A histidine on a strand, flanked by a phenylalanine and an isoleucine, marks the site where a nanobody (VHH) is modelled against a CBS domain-containing protein from Nocardia. All structures here are predicted, and each change in binding is a model's assessment of them rather than a measurement.

Target sequence (possibly one domain of the protein): MTTAMLPPPPIHHPLEIPQHAVGVIHRVRDAVRALPAPTLPRDMLAATTVGDLAFTHVIDARTLAVVARKDRHIQPIAAMITEHLLGVTATVVGSAIMVTLR

Starting nanobody: QVQLVESGGALVQPGGSLRLSCAASGFTEGFAYYRWYRQAPGKEREWVAGIDSEDNSTSYEDSVKGRFTISRDDARNTVYLQMNSLKPEDTAVYYCAKDVVRGRGSFQRYWGQGTQVTVSS

In silico complex, binder last:
Amino acid sequence: MTTAMLPPPPIHHPLEIPQHAVGVIHRVRDAVRALPAPTLPRDMLAATTVGDLAFTHVIDARTLAVVARKDRHIQPIAAMITEHLLGVTATVVGSAIMVTLR
Amino acid sequence: QVQLVESGGALVQPGGSLRLSCAASGFTEGFAYYRWYRQAPGKEREWVAGIDSEDNSTSYEDSVKGRFTISRDDARNTVYLQMNSLKPEDTAVYYCAKDVVRGRGSFQRYWGQGTQVTVSS
Repeated sequence: MTTAMLPPPPIHHPLEIPQHAVGVIHRVRDAVRALPAPTLPRDMLAATTVGDLAFTHVIDARTLAVVARKDRHIQPIAAMITEHLLGVTATVVGSAIMVTLR
Repeated sequence: QVQLVESGGALVQPGGSLRLSCAASGFTEGFAYYRWYRQAPGKEREWVAGIDSEDNSTSYEDSVKGRFTISRDDARNTVYLQMNSLKPEDTAVYYCAKDVVRGRGSFQRYWGQGTQVTVSS
């Protein structure tokens, strides 16, 4: 009895396939940046979006750092993120907000 | 050993100009943001300006917009604050700060010793 021949292995392409988590975190960054600026009574005319108030950096495929330009804006921004974006957690770490995919 | 060293503070007349420098050394990198703060006697330390090291975007406190400019020189690991049209209310100790973010739950702010700017009328 001859053994069945195995099919040849598929041809591998060294293509850059976007990782799903990487793509999602970049969409989260864009969504955070586009959120309306929180109500800041003494500062309300200075900014229109969260992106005007904070730096945003993708730390890894599941984590976005949001670093408020002014420390007093950290908590209002964290509240906007928590209130308006589902599927993430927003945790204040020092003067940054770590936005993590659930 | 990480270190930030400010320099360039001086006594100047109103309307004068100064350029502050912040030399950074010993950092191994994550994402970084440089900031200038200032603290006048008896007041809280307040944010003045910031620059994102990734795209060089800048931001300023309203009271200094148009008068102060933050910039970077990567080759020298140095951040500058060009201060023009100085006023007595700009009198303060100016501090450089560097925020470094590396991973989930990793945030560090490093401070320099400060440099005194005095604008006397």

Numbering is sequential along each chain and follows no antibody scheme. Initially, binder F31, Y33 and E54 surround target H57, while CDR3 reaches target I59, T63, D71 and V93 to A96. Binder R35, W47, S59 and E61 meet target A68 to K70. Each variant is made from and compared with the parent, the best design so far.

The first variant combines Y33H and R109H. Binder Y33, in CDR1, lies against target F55, H57 and V67, and R109, in CDR3, forms a salt bridge with target D71. The variant ranks far worse, and the model cannot place it reliably. Histidine is smaller than either residue and mostly uncharged, so lost packing, lost charge or both may be responsible.

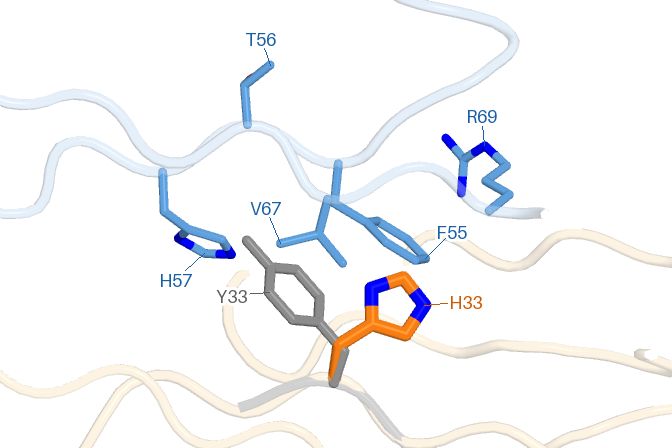
Y33H overlaid on the parent's pose, with the old side chain gray, the new one orange and target F55, T56, H57, V67 and R69 blue. Dashes in these pictures mark polar contacts in a single prediction; some don't hold up in repeat predictions, and the text doesn't count them.

E54D shortens a CDR2 glutamate that rests on target H57 and hydrogen-bonds to it. This mutation is expected to reduce affinity sharply, and no dependable pose emerges. Since the charge is preserved, the reach of the extra methylene probably matters.

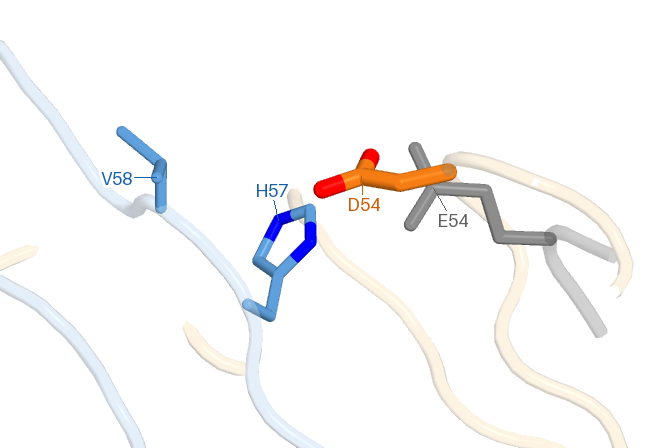
E54D beside target H57 and V58.

R109P replaces the binder's salt-bridge partner for target D71. It ranks far worse, with an uncertain binding mode. Proline removes the charge and also restricts the backbone, and either effect could unsettle CDR3.

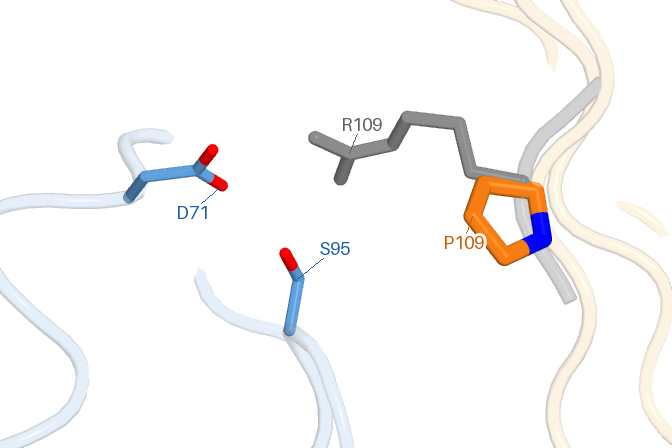
R109P overlaid on the parent's pose, near target D71 and S95.

F31I and R104M come together. Binder F31, in CDR1, leans on target H57, while R104, in CDR3, contacts and hydrogen-bonds to target T63 near the like-charged R62. Predicted affinity falls steeply. Without a trustworthy pose, the loss cannot be traced to either mutation.

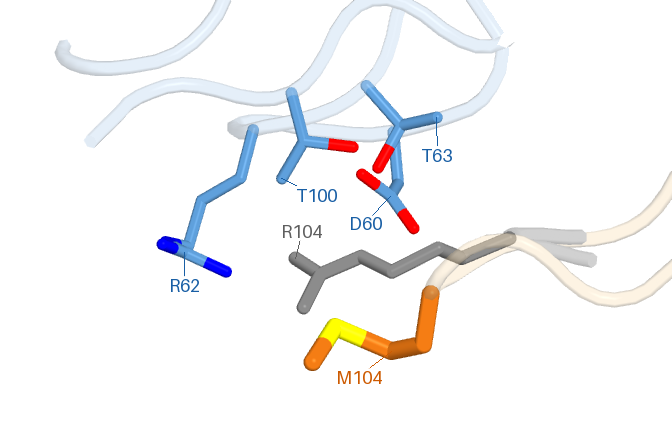
R104M among target D60, R62, T63 and T100.

V101I adds one carbon to a CDR3 valine that touches target I59. The variant ranks better and becomes the parent. Isoleucine keeps the same partner and plausibly fills this hydrophobic patch more completely.

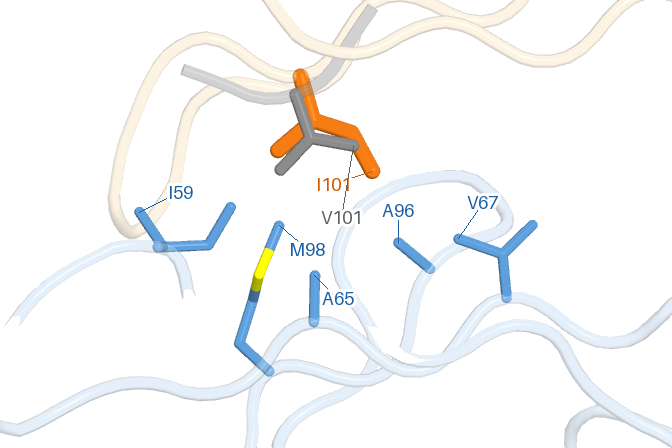
V101I facing target I59, A65, V67, A96 and M98.

I101R and F107M alter that contact with target I59 and the CDR3 ring covering target V93, G94, S95 and A96. The pair ranks far worse and yields no credible complex. A charge in nonpolar surroundings may be costly, as may exchanging a flat ring for a flexible chain.

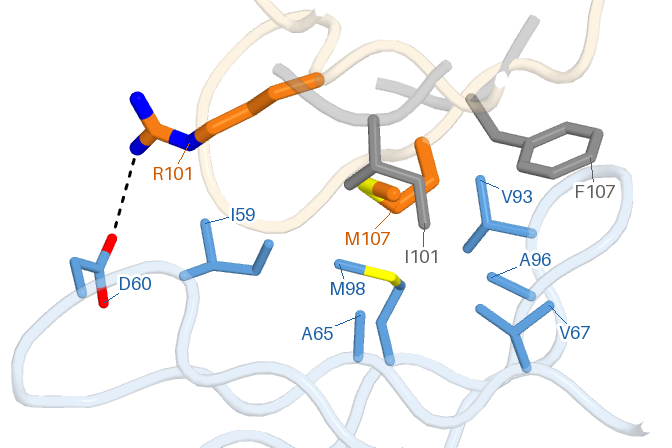
F107M and I101R with target I59, V93, A96 and M98.

In the next variant, I101E accompanies R104G. Binder I101 sits against target I59, and R104 against target T63, close to R62. A large drop in affinity is expected, and the nanobody's placement is unresolved. Burial of a carboxylate is one possible cause, and a loop loosened by glycine is another.

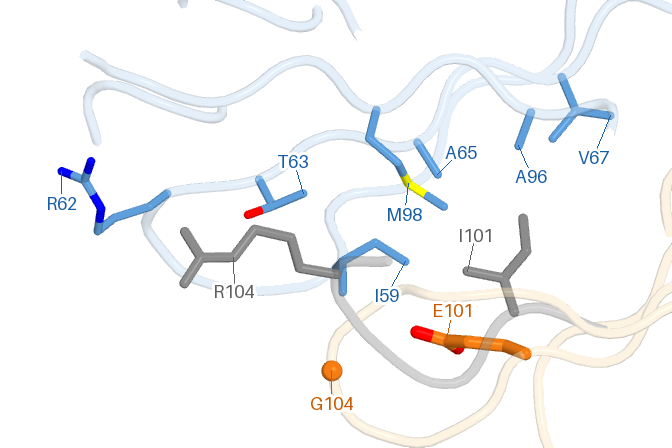
R104G and I101E overlaid on the parent's pose, near target I59, R62, T63 and M98.

Y33I and G105F change the tyrosine lying on target F55 and V67 and a CDR3 glycine that grazes target V93. This variant ranks far better, and both mutations are carried forward. Binder I33 retains F55 and V67, while F105 still only skims V93, so the contacts do not explain the gain. A compact nonpolar residue may suit position 33, but its contribution is not isolated.

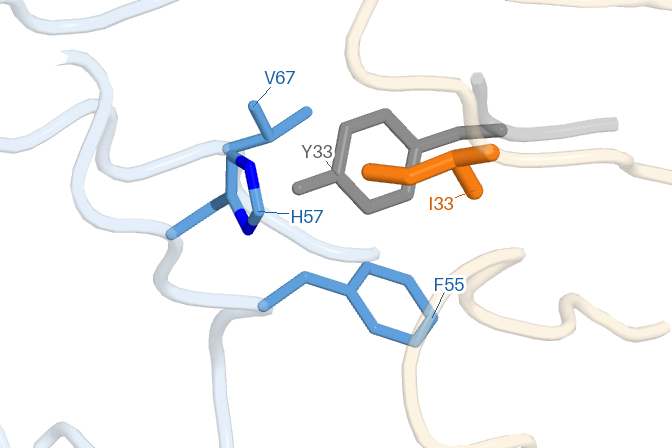
Y33I against target F55, H57 and V67.

I33Y restores tyrosine at the contact with target F55 and V67, while D55E lengthens a CDR2 aspartate just within reach of target R29. The result ranks worse. Yet binder Y33 keeps both partners and adds a hydrogen bond to the target T56 backbone, and E55 forms a salt bridge with R29. The decline fits a preference for isoleucine at position 33, although D55E could contribute.

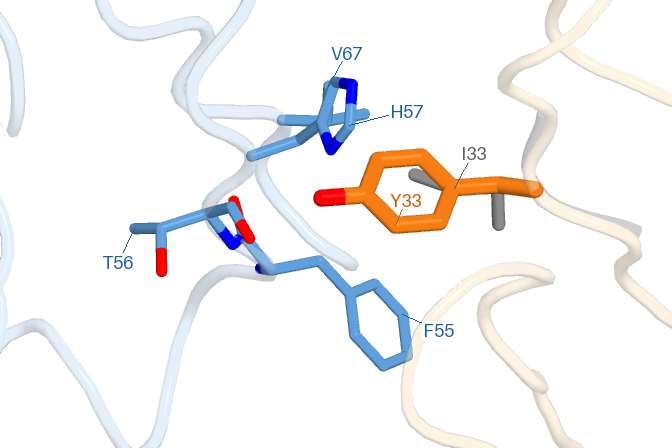
I33Y beside target F55, T56, H57 and V67.

G50R puts a long, charged side chain on a CDR2 glycine that lightly brushes target F55. Affinity is predicted to drop greatly, and the model finds no convincing arrangement. There is probably too little room for arginine here.

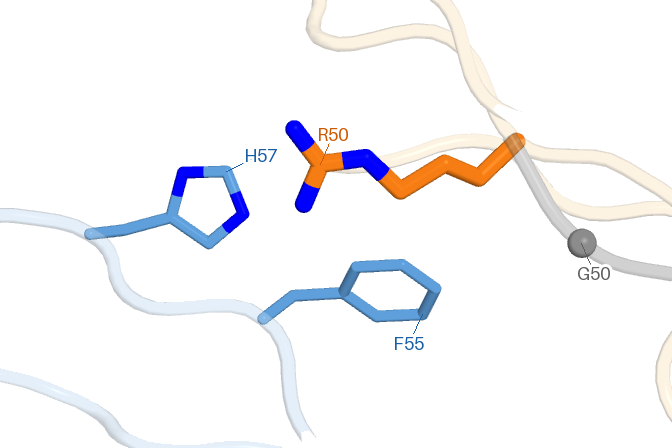
G50R near target F55 and H57.

F31Y adds a hydroxyl to the ring resting on target H57, and R104P replaces the arginine touching target T63 beside R62. Together they rank better, giving a new parent. Binder Y31 stays on H57 and P104 on T63, now without the like-charge encounter. Relief of repulsion or a stiffer loop may help, as may the hydroxyl. Removing the charge is no guarantee, since the double mutants carrying R104M and R104G also remove it.

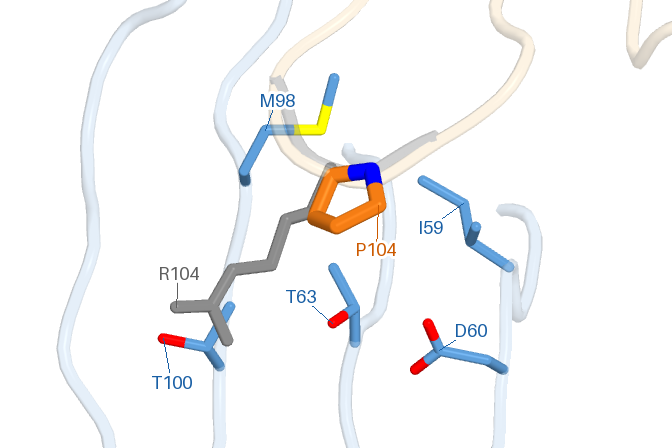
R104P with target I59, D60, T63, M98 and T100.

Y31F takes the hydroxyl off the ring at target H57, while Q108E changes a CDR3 residue with no persistent target contact. The combination is expected to reduce affinity. Binder F31 touches both H57 and I59, and E108 still has no steady partner, so the contacts offer no clear cause. The hydroxyl may be useful, or the added charge unfavorable.

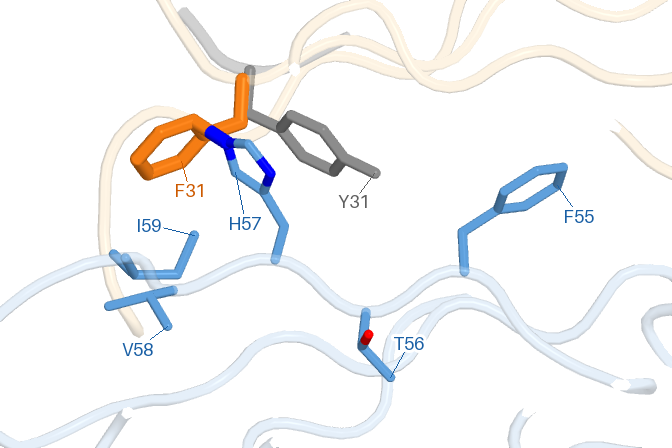
Y31F along target F55 to I59.

Y31A and I101V trim the binder side chains that meet target H57 and target I59 and M98, respectively. This variant ranks far worse. Both smaller residues keep their partners, V101 also reaches target A65, and binder D52 gains a hydrogen bond to H57. The loss may reflect less nonpolar surface being buried, even though the same residues meet.

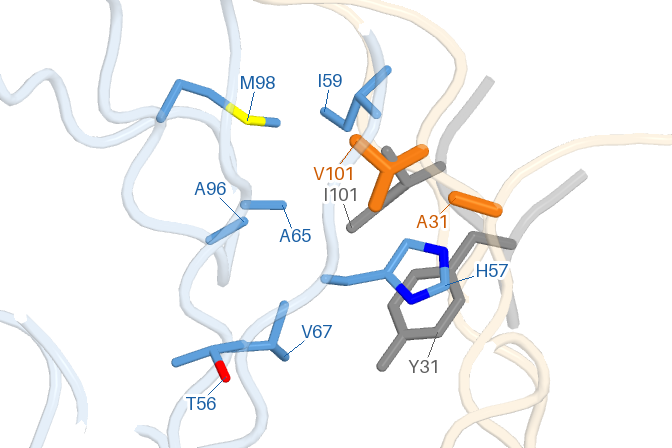
I101V and Y31A with target H57, I59, A65 and M98.

I101L moves the branch point of the side chain lying on target I59 and M98. Expected affinity falls markedly. Binder L101 keeps I59 but loses M98, P104 leaves target T63, and F107 gives up target V93 and G94 while gaining V67. Binder D99 acquires a hydrogen bond to target S95. Leucine and isoleucine are the same size, which suggests that branching next to the backbone helps seat the whole CDR3 loop.

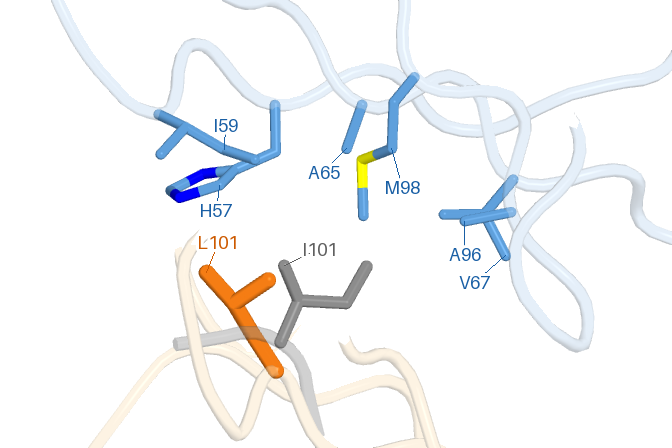
I101L amid target I59, A65, V67, A96 and M98.

Y31S is paired with S59N. Binder Y31 covers target H57, and S59, in CDR2, contacts target F55 and R69, hydrogen-bonding to the latter. The pair ranks worse. Binder S31 now hydrogen-bonds to H57, and N59 keeps the serine's contacts while bonding to the backbone of target D52. Elsewhere, the binder's own D52 bonds to H57, its D55 forms a salt bridge with target R33, and its I101 reaches target A65, but P104 loses target T63. The added polar contacts apparently do not repay the lost packing.

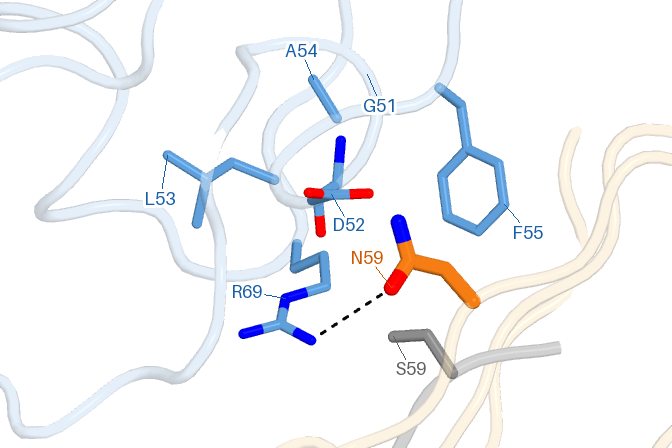
S59N near target D52, F55 and R69.

Y31G, made alone, deletes the side chain that lies on target H57. It is expected to reduce affinity. Glycine scarcely reaches the histidine, although binder D52 now touches and hydrogen-bonds to it and I101 gains target A65. This single mutation suggests that the tyrosine supplies something its neighbors cannot fully replace, most likely ring packing.

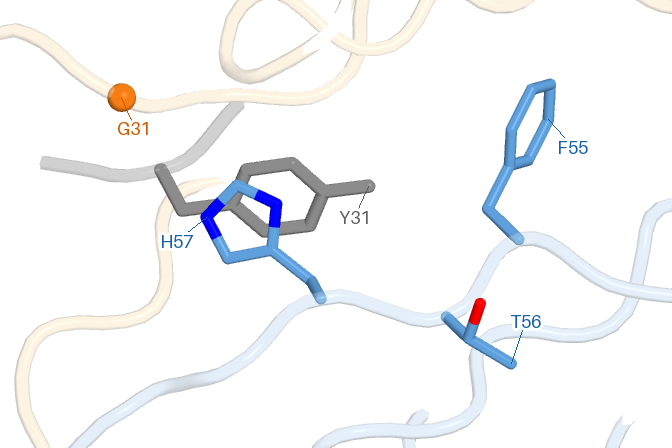
Y31G beside target F55, T56 and H57.

E54K reverses the charge of the glutamate hydrogen-bonded to target H57, and G103E changes a CDR3 glycine at the fringe of target I59 and M98. The variant ranks far worse. Binder K54 still touches H57 but loses the hydrogen bond, and E103 lies near the similarly negative target D60. Either the missing bond or the repulsion could account for the decline.

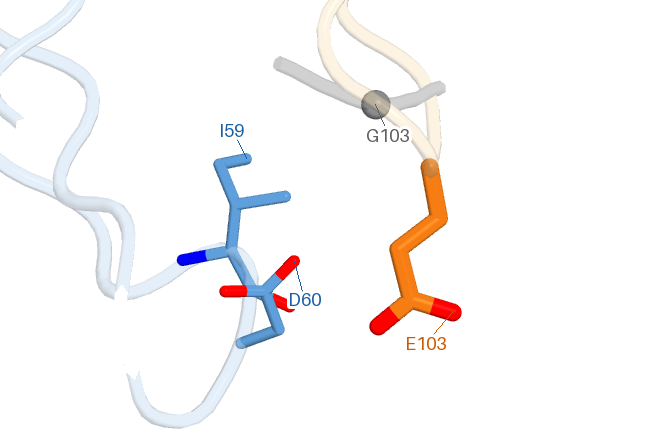
G103E next to target I59 and D60.

The best design overall carries F31Y, Y33I, V101I, R104P and G105F. It ranks far better than the starting nanobody, and its interface is predicted with confidence.

Final nanobody: QVQLVESGGALVQPGGSLRLSCAASGFTEGYAIYRWYRQAPGKEREWVAGIDSEDNSTSYEDSVKGRFTISRDDARNTVYLQMNSLKPEDTAVYYCAKDVIRGPFSFQRYWGQGTQVTVSS

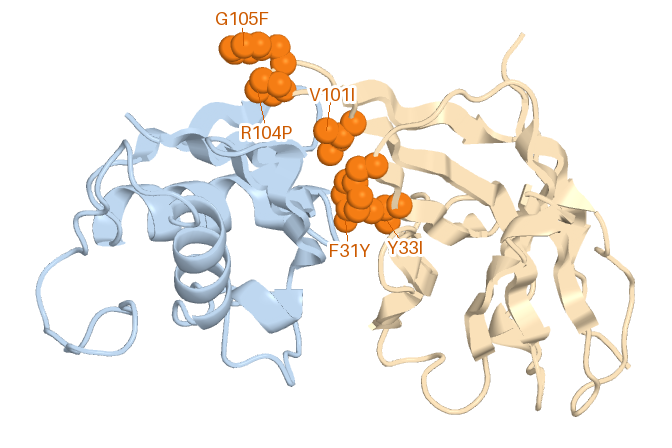
The final complex, with the target pale blue, the binder pale orange and the side chains that differ from the start as orange spheres.

Against this target, the predictions favor closely fitted nonpolar side chains bordered by well-placed polar ones. Single mutations give the clearest support for binder I101 on target I59 and M98, and for tyrosine at 31 and a full-length glutamate at 54 around target H57. They also favor keeping glycine over arginine at 50, and arginine over proline at 109, opposite target D71.

Evidence for binder I33 on target F55 and V67, P104 on T63, F105 near V93 and F107 across V93 to A96 comes only from combined mutations. Binder R35, W47, S59 and E61 hold target A68 to K70 in the model but are not tested individually. The predictions argue against leucine at 101 and, less directly, against a charge there or an acid near target D60. They also discourage trading good packing for extra hydrogen bonds or salt bridges.